Interviewer: What surface does this nanobody cover on its target, a putative bacterial 4-hydroxy-4-methyl-2-oxoglutarate aldolase?

The target sequence is: MSGLNWGPDADARLAAIREDLAGVSTASACQLLIHLGWRNAHLLGLRPLQPLGRGVRLVGRARTCQYLMRRGPEGGHDPERRRTSAEIVLIEAIEPGDIFCVDALGVTTAGIIGDILTARLGARGAVAAIINGAVRDAPYIKEIGLPVLAATTHPSHSGRDLVAVDYDQPINMAGAQVLPGDIILADDEGALAMPLDLAEYVAEHGPLKERLEEWIRAKITAGGSIHDYYPPTPEKVAEYEHETDGRSGHARP

The starting binder is: QVQLVESGGGLVQPGGSLRLSCAASGRGFDVYDINWVRQPPGKGLEWVSGITHNGASKTYADSVEGRFTIIRDNDKKMVYLQMTSLKTEDTAVYYCAKGLMWGGLVLLEEEGQGTQVTVSS

The predicted pose of the binder on its target:
Amino acid sequence: MSGLNWGPDADARLAAIREDLAGVSTASACQLLIHLGWRNAHLLGLRPLQPLGRGVRLVGRARTCQYLMRRGPEGGHDPERRRTSAEIVLIEAIEPGDIFCVDALGVTTAGIIGDILTARLGARGAVAAIINGAVRDAPYIKEIGLPVLAATTHPSHSGRDLVAVDYDQPINMAGAQVLPGDIILADDEGALAMPLDLAEYVAEHGPLKERLEEWIRAKITAGGSIHDYYPPTPEKVAEYEHETDGRSGHARP
Amino acid sequence: QVQLVESGGGLVQPGGSLRLSCAASGRGFDVYDINWVRQPPGKGLEWVSGITHNGASKTYADSVEGRFTIIRDNDKKMVYLQMTSLKTEDTAVYYCAKGLMWGGLVLLEEEGQGTQVTVSS
């Protein structure tokens, strides 16, 4: 999978699907991707520092940063090195709609970003940050309001154990391959990464799937049988179509 | 955005055969499941047959199983419906469509203008 989902065409395609994609839960999107044989899209164990809220979903373009374990005693806080370090270069290149995605190897003994870098990401127009590792200054991050997904918090600066070595390259986000330019969909259950073509597929089918399942849940709650409604029989599909006139995802003859 | 165009309809006698074509244009045809649905005169839409994006699974309505065959060629961006042993009850406008498959049924999301199949003496 290449990172060719970059540039004005990709920006326009993402803009065209953003609202529809935000109407799809990560659970529904995951199921649609599995139907296509697309596995390991979920970034395991990464959750928002604070709840996003029912029905709230984040959609953005992945910008990627890779960390490795530090090997030597020198230099993690050297101001000159920091100005050219991969995470700073990338943060200063963030554009509106981007999601900052960091593979810190799942190492939780150092905070990858704190309140200052979070504030800068917000000022650059980031949708969110997603850290396969820990973050620091969590109360201040929450006050800033930029959504941050992470494995946990830790008060130490990243330079204690880790060093950023590259950006905008393919990375492993807790079991998911994430390419720069991939589309991220996130909610309170976590985040998925997918190529733009698959994001378009999810945006096209997902809203109908959500509406149908909402209808099914209402019928089950009212006493309907799983044998009739999940999946719906042909009769129940007809019932759904009759009751939802004008609310399907596409025009019907 | 995949656009679908149906063709191949016509007038045929009972017991005859006809092959419908669904030609796709645009990006990403090979990730979409494709379905045939039909609308008989004065009736609502009826699902006929579906084929998964990779062709690995084919499904048919009970009324056409054994008589109709769905085929897909992703290299040519085509889906076909081969119809044999046609009955007057098969008279309908036939559409190919993208759709969410659910237990062998499809909820239509986008469809073309359709192609008329008329089965009569």
């Amino acid at each position: 999978m290449s990172g060719l989902n970059w540039g004005p065409d990709a920006d326009a395609r993402l803009a065209a699907i953003r609202e529809d994609l935000a109407g799809v839960s990560t659970a529904s999107a995951c199921q649609l991707l599995i139907h296509l044989g697309w596995r390991n899209a979920h970034l395991l164990g990464l959750r928002p520092l604070q709840p996003l809220g029912r029905g709230v979903r984040l959609v953005g373009r992945a910008r990627t940063c890779q960390y490795l374990m530090r090997r030597g005693p020198e230099g993690g806080h050297d101001p000159e090195r920091r100005r050219t370090s991969a995470e700073i270069v990338l943060i200063e290149a963030i554009e509106p709609g981007d999601i900052f995605c960091v593979d810190a190897l799942g190492v939780t003994t150092a905070g990858i970003i704190g309140d200052i870098l979070t504030a800068r990401l917000g000022a650059r127009g980031a949708v969110a940050a997603i850290i396969n590792g820990a973050v620091r200054d969590a109360p201040y991050i929450k006050e800033i309001g930029l959504p941050v997904l992470a494995a946990t918090t830790h008060p130490s600066h990243s330079g204690r154990d880790l060093v950023a070595v590259d950006y905008d390259q393919p990375i492993n986000m807790a079991g998911a391959q994430v390419l720069p330019g991939d589309i991220i969909l996130a909610d309170d259950e976590g985040a998925l990464a997918m190529p733009l073509d698959l994001a378009e597929y999810v945006a096209e089918h997902g809203p109908l799937k959500e509406r149908l399942e909402e209808w099914i849940r209402a019928k089950i709650t009212a006493g309907g049988s799983i044998h009739d409604y999940y999946p719906p029989t042909p009769e129940k599909v007809a019932e759904y179509e009759h009751e939802t006139d004008g609310r399907s995802g596409h025009a019907r003859p | 955005q995949v656009q679908l165009v149906e063709s191949g309809g016509g007038l045929v006698q009972p017991g005859g055969s006809l092959r419908l074509s669904c030609a796709a244009s645009g990006r990403g045809f090979d990730v979409y499941d494709i379905n045939w649905v039909r609308q008989p005169p004065g009736k609502g839409l009826e699902w006929v047959s579906g084929i998964t994006h990779n062709g690995a699974s084919k499904t048919y309505a009970d009324s056409v199983e054994g008589r109709f065959t769905i085929i897909r060629d992703n290299d040519k961006k085509m889906v076909y419906l081969q119809m044999t042993s046609l009955k007057t009850e098969d008279t309908a406008v036939y559409y190919c469509a993208k759709g969410l498959m659910w237990g062998g049924l499809v909820l239509l999301e986008e469809e073309g203008q359709g192609t008329q199949v008329t089965v009569s003496s």

Designer: It covers a mostly helical surface, where hydrophobic patches lie among charged side chains, along with some neighboring loops. Every structure and outcome here comes from computation, with no binding measurements behind it. Residues are numbered sequentially along each chain, without an antibody numbering scheme.

Interviewer: Each candidate faces the incumbent, the best design so far. What is the predicted binding consequence of R27Q?

Designer: Decline. Binder Arg27 forms a salt bridge with target Glu200 and rests against target Arg13, despite their like charges. With glutamine, the binder has no reliable predicted placement. The salt bridge may be worth more than the repulsion costs, and the starting design stays.

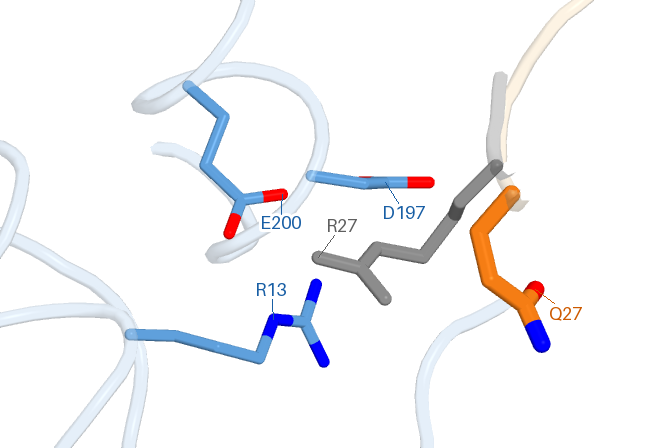
Binder mutation R27Q, with the old side chain gray, the new one orange, and target Arg13, Asp197 and Glu200 blue. The close-ups each come from a single predicted structure, whose polar contacts are dashed; the description keeps to bonds found in a majority of the models.

Interviewer: Would G99Q likely compromise the binder's hold?

Designer: Yes, it likely would. Binder Gly99 only grazes target His205, and glutamine leaves the docking uncertain. There may be no room for a side chain, or the loop may need glycine's flexibility.

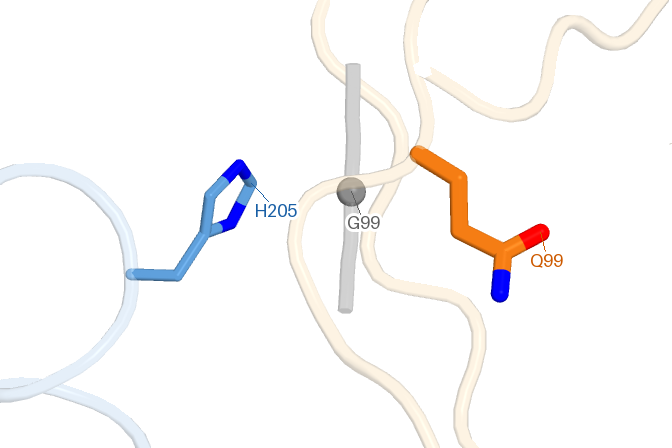
Binder mutation G99Q with target His205.

Interviewer: Would Y32K be expected to raise or lower binding?

Designer: Lower it, most likely. Binder Tyr32 lies against target Tyr201, Glu204 and His205, whereas the lysine candidate finds no convincing orientation. Lysine could in principle pair with glutamate, but it probably cannot replace the broad face of the ring.

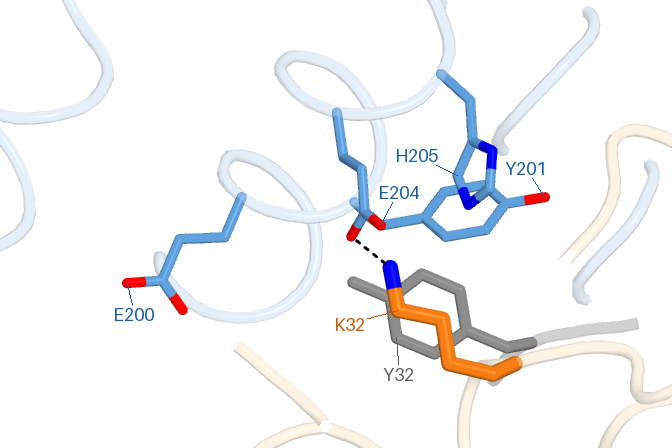
Binder mutation Y32K with target Glu200, Tyr201, Glu204 and His205.

Interviewer: Is predicted binding enhanced by Y32W together with D33I?

Designer: No, greatly diminished. In the incumbent, Tyr32 supplies that ring packing while its neighbor Asp33 hydrogen-bonds to target His35. With both replaced, no dependable complex emerges. Tryptophan may be too bulky, and isoleucine's side chain cannot hydrogen-bond, but the blame cannot be apportioned.

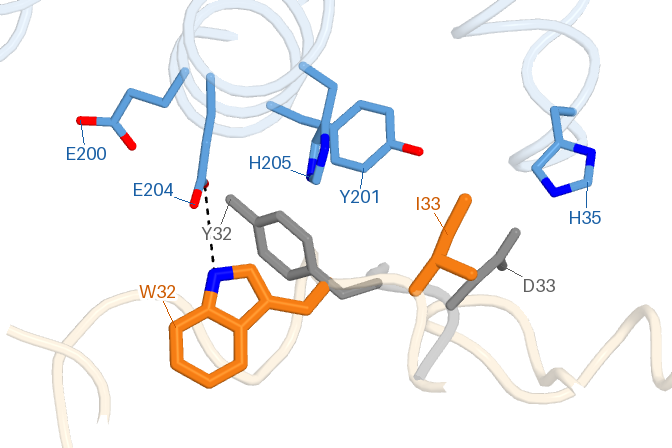
Binder mutations Y32W and D33I with target His35, Tyr201, Glu204 and His205.

Interviewer: Is modelled binding lower or higher after G28N?

Designer: Higher. Binder Gly28 has no lasting contact, while asparagine reaches target Asp197. The binder also shifts: its Leu100 meets target Leu208, its Leu105 meets target Leu208 and Leu212, and its Leu107 leaves Leu212. The benefit could come from the added contact or from this repacking. G28N is carried forward.

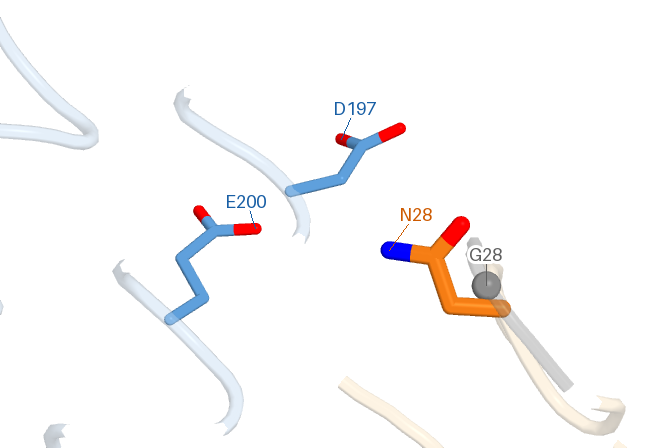
Binder mutation G28N with target Asp197 and Glu200.

Interviewer: Give me a verdict on the expected effect of N28H on binding.

Designer: Decline. Histidine keeps asparagine's contact with target Asp197 and adds hydrogen bonds to it and to target Glu200, so the local contacts don't explain the result. Losses elsewhere may matter: binder Leu105 leaves target Tyr240, and binder Leu107 leaves target Glu204 and His205. Asn28 stays.

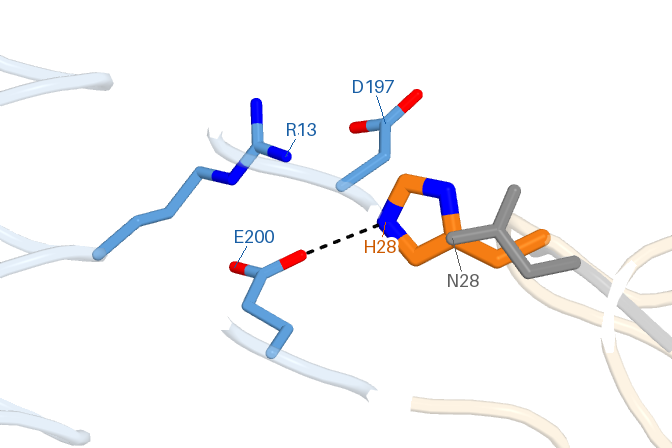
Binder mutation N28H with target Arg13, Asp197 and Glu200.

Interviewer: Is L100I likely to loosen the hold on the target?

Designer: Unlikely; the hold is predicted to tighten. Binder Leu100 touches target His205 and Leu208, while isoleucine touches target His205 and Leu32. As the binder resettles, its Trp102 gains packing against target Lys209 and a hydrogen bond to target Glu213. Its Leu105 trades target Leu208, Leu212 and Tyr240 for Pro232. Branching closer to the backbone may seat the loop better, and Ile100 joins the incumbent.

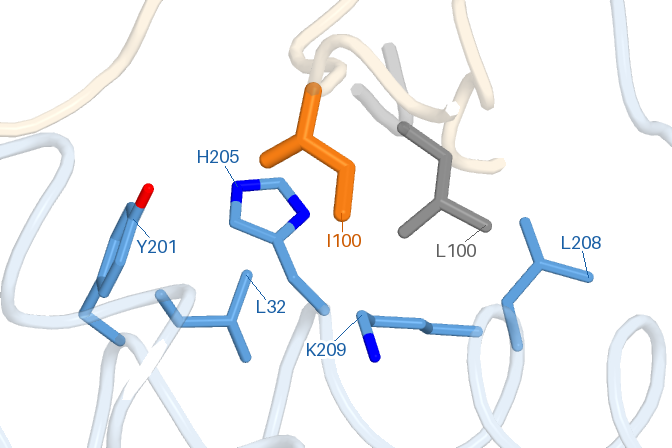
Binder mutation L100I with target Leu32, His205, Leu208 and Lys209.

Interviewer: Should L108I with E109D raise or lower binding relative to that incumbent?

Designer: Neither; predicted binding is about the same. Binder Leu108 skims target Leu208, Ser248 and Gly249, while Ile108 makes a backbone-to-backbone hydrogen bond with target His250. Binder Glu109 hydrogen-bonds to target His205 but sits near the like charge of target Glu204. The shorter aspartate leaves both and just brushes target Gly249. Gains and losses may cancel, and neither mutation is kept.

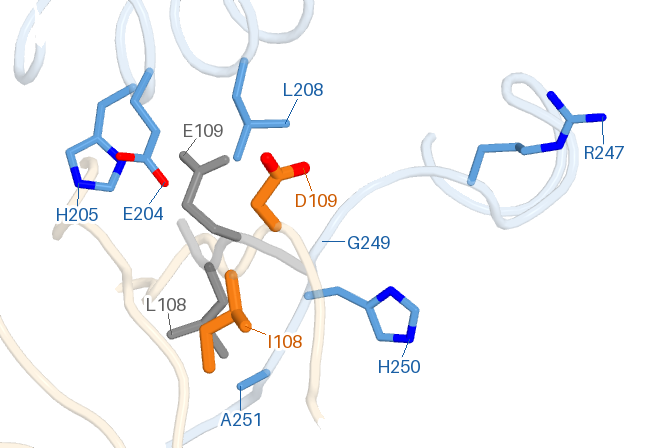
Binder mutations L108I and E109D with target Glu204, His205, Leu208, Gly249 and His250.

Interviewer: Does I100L with W102L enhance computed binding?

Designer: No, it diminishes it. Leucine at binder position 100 retains target Leu32 and His205 and adds Lys209. Binder Trp102 spans target Lys209, Leu212, Glu213, Ile216, Tyr230, Pro231 and Pro232, but leucine there reaches only Lys209. I suspect the missing ring, although this pair cannot establish that.

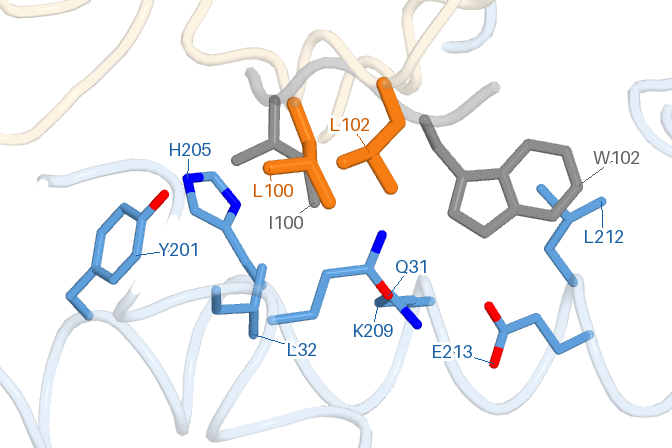
Binder mutations I100L and W102L with target Leu32, His205, Lys209, Leu212 and Glu213.

Interviewer: After W102L alone, is predicted binding lower or higher?

Designer: Lower. Again only the contact with target Lys209 survives, and the hydrogen bond to target Glu213 disappears. Binder Leu105 picks up target Leu212, apparently without compensating. Leucine seems too small for this broad patch, so Trp102 stays.

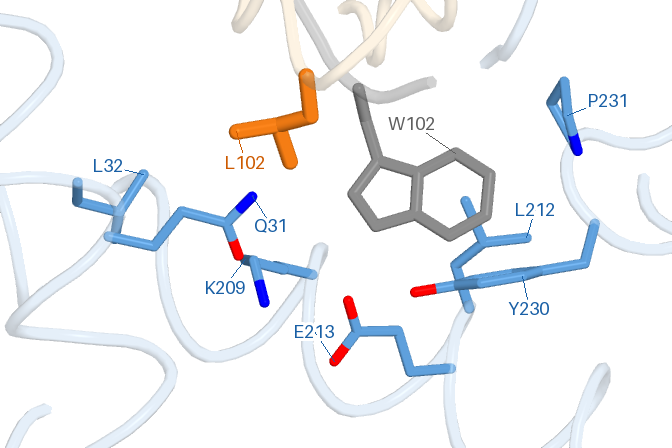
Binder mutation W102L with target Lys209, Leu212, Glu213, Tyr230 and Pro231.

Interviewer: What is the binding prediction for V31L with G104W?

Designer: Decline. Binder Val31 sits against target Leu36 and Tyr201, and leucine exchanges Leu36 for target Leu198. Binder Gly104 lightly touches target Ala251, Arg252 and Pro253, while tryptophan leans on target Pro231. Binder Tyr32 also loses its packing against target Glu204. Replacing glycine with a bulky ring might strain the loop, but the mutations aren't separated here. The incumbent stands.

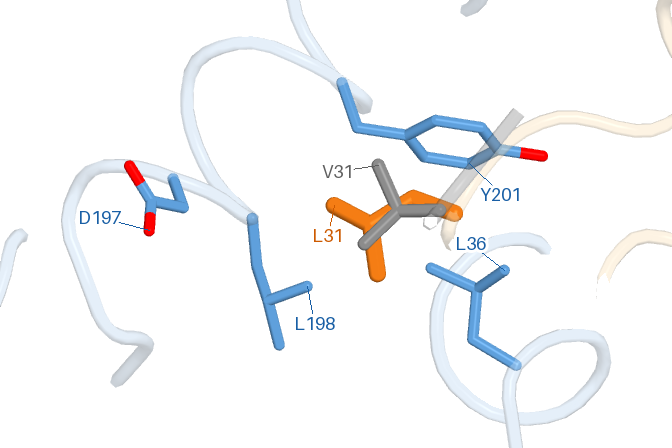
Binder mutation V31L with target Leu36, Asp197, Leu198 and Tyr201.

Interviewer: Would V31L with E109N likely compromise the hold?

Designer: Unlikely; it is expected to tighten. Binder position 31 moves from target Leu36 and Tyr201 to Asp197 and Leu198. Binder Asn109 gives up glutamate's packing but preserves the hydrogen bond to target His205, with no negative charge beside target Glu204. Relief of that repulsion is plausible, though neither mutation can take sole credit. Both are carried forward.

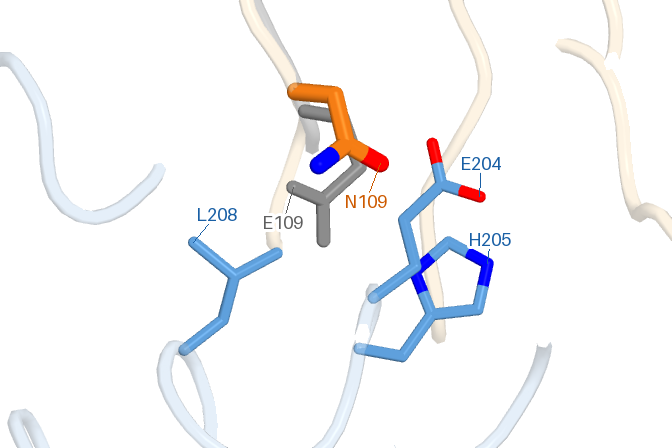
Binder mutation E109N with target Glu204, His205 and Leu208.

Interviewer: Would you expect V106S to raise or lower binding?

Designer: Lower it, most likely. Binder Val106 makes only glancing contact with target Gly249, His250 and Ala251. Serine forms a backbone-to-backbone hydrogen bond with target Arg252. Binder Trp47 and Leu105 also meet that arginine, and Leu105 adds target Pro231. These gains don't account for the decline; perhaps branched valine helps shape the loop. Val106 stays.

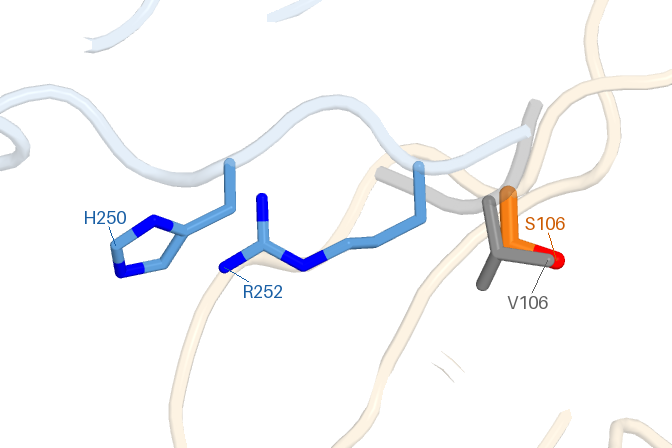
Binder mutation V106S with target His250 and Arg252.

Interviewer: Is modelled binding enhanced by W102Y?

Designer: No, essentially unaltered. Tyrosine keeps tryptophan's hydrogen bond to target Glu213 and its packing partners except target Pro232, while binder Trp47 gains contact with target Arg252. Set beside the leucine result, this suggests that an aromatic ring with a hydrogen-bond donor suits the site. The incumbent keeps Trp102.

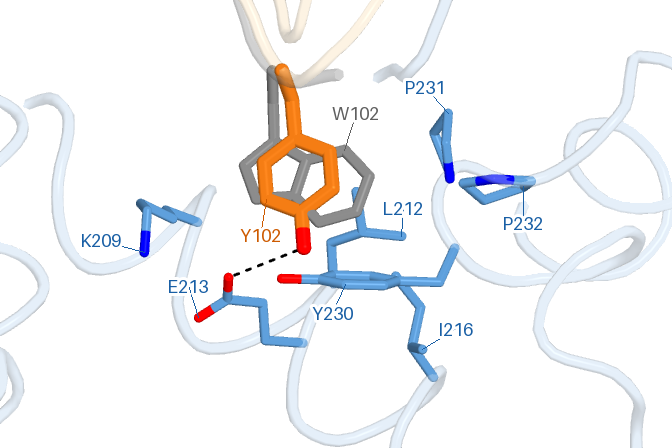
Binder mutation W102Y with target Lys209, Leu212, Glu213, Ile216, Tyr230, Pro231 and Pro232.

Interviewer: Which candidate ranks best overall?

Designer: The one carrying G28N, V31L, L100I and E109N. It is predicted to bind far better than the start, with a confidently modelled interface.

Its sequence is: QVQLVESGGGLVQPGGSLRLSCAASGRNFDLYDINWVRQPPGKGLEWVSGITHNGASKTYADSVEGRFTIIRDNDKKMVYLQMTSLKTEDTAVYYCAKGIMWGGLVLLNEEGQGTQVTVSS

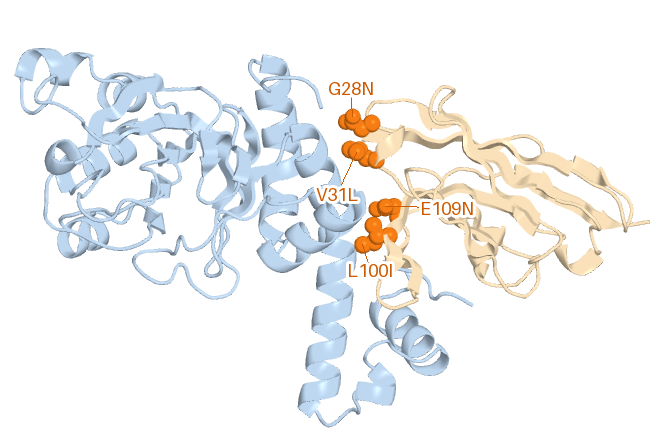
The whole final complex, with the target pale blue, the binder pale orange and the side chains that differ from the start as orange spheres.

Interviewer: So what does this target want from a binder?

Designer: The predictions favor tryptophan or tyrosine at binder position 102, covering the patch around target Leu212, Ile216 and Tyr230 and hydrogen-bonding to Glu213. They also favor binder Ile100 against target Leu32 and His205, and binder Tyr32 against target Tyr201.

Along the target's acidic stretch, they favor positive or neutral polar partners: binder Arg27 for Glu200 and binder Asn28 for Asp197. Binder Asn109 and Leu31 are supported as a pair. The final model also has salt bridges from binder Lys98 to target Glu204 and binder Asp62 to target Arg252, plus a hydrogen bond from binder Asp33 to target His35, though no candidate isolates these.

On the binder, the predictions argue against glutamine at 27 or 99, histidine at 28, lysine at 32, leucine at 102 and serine at 106. They also disfavor V31L paired with G104W and, most strongly, Y32W paired with D33I.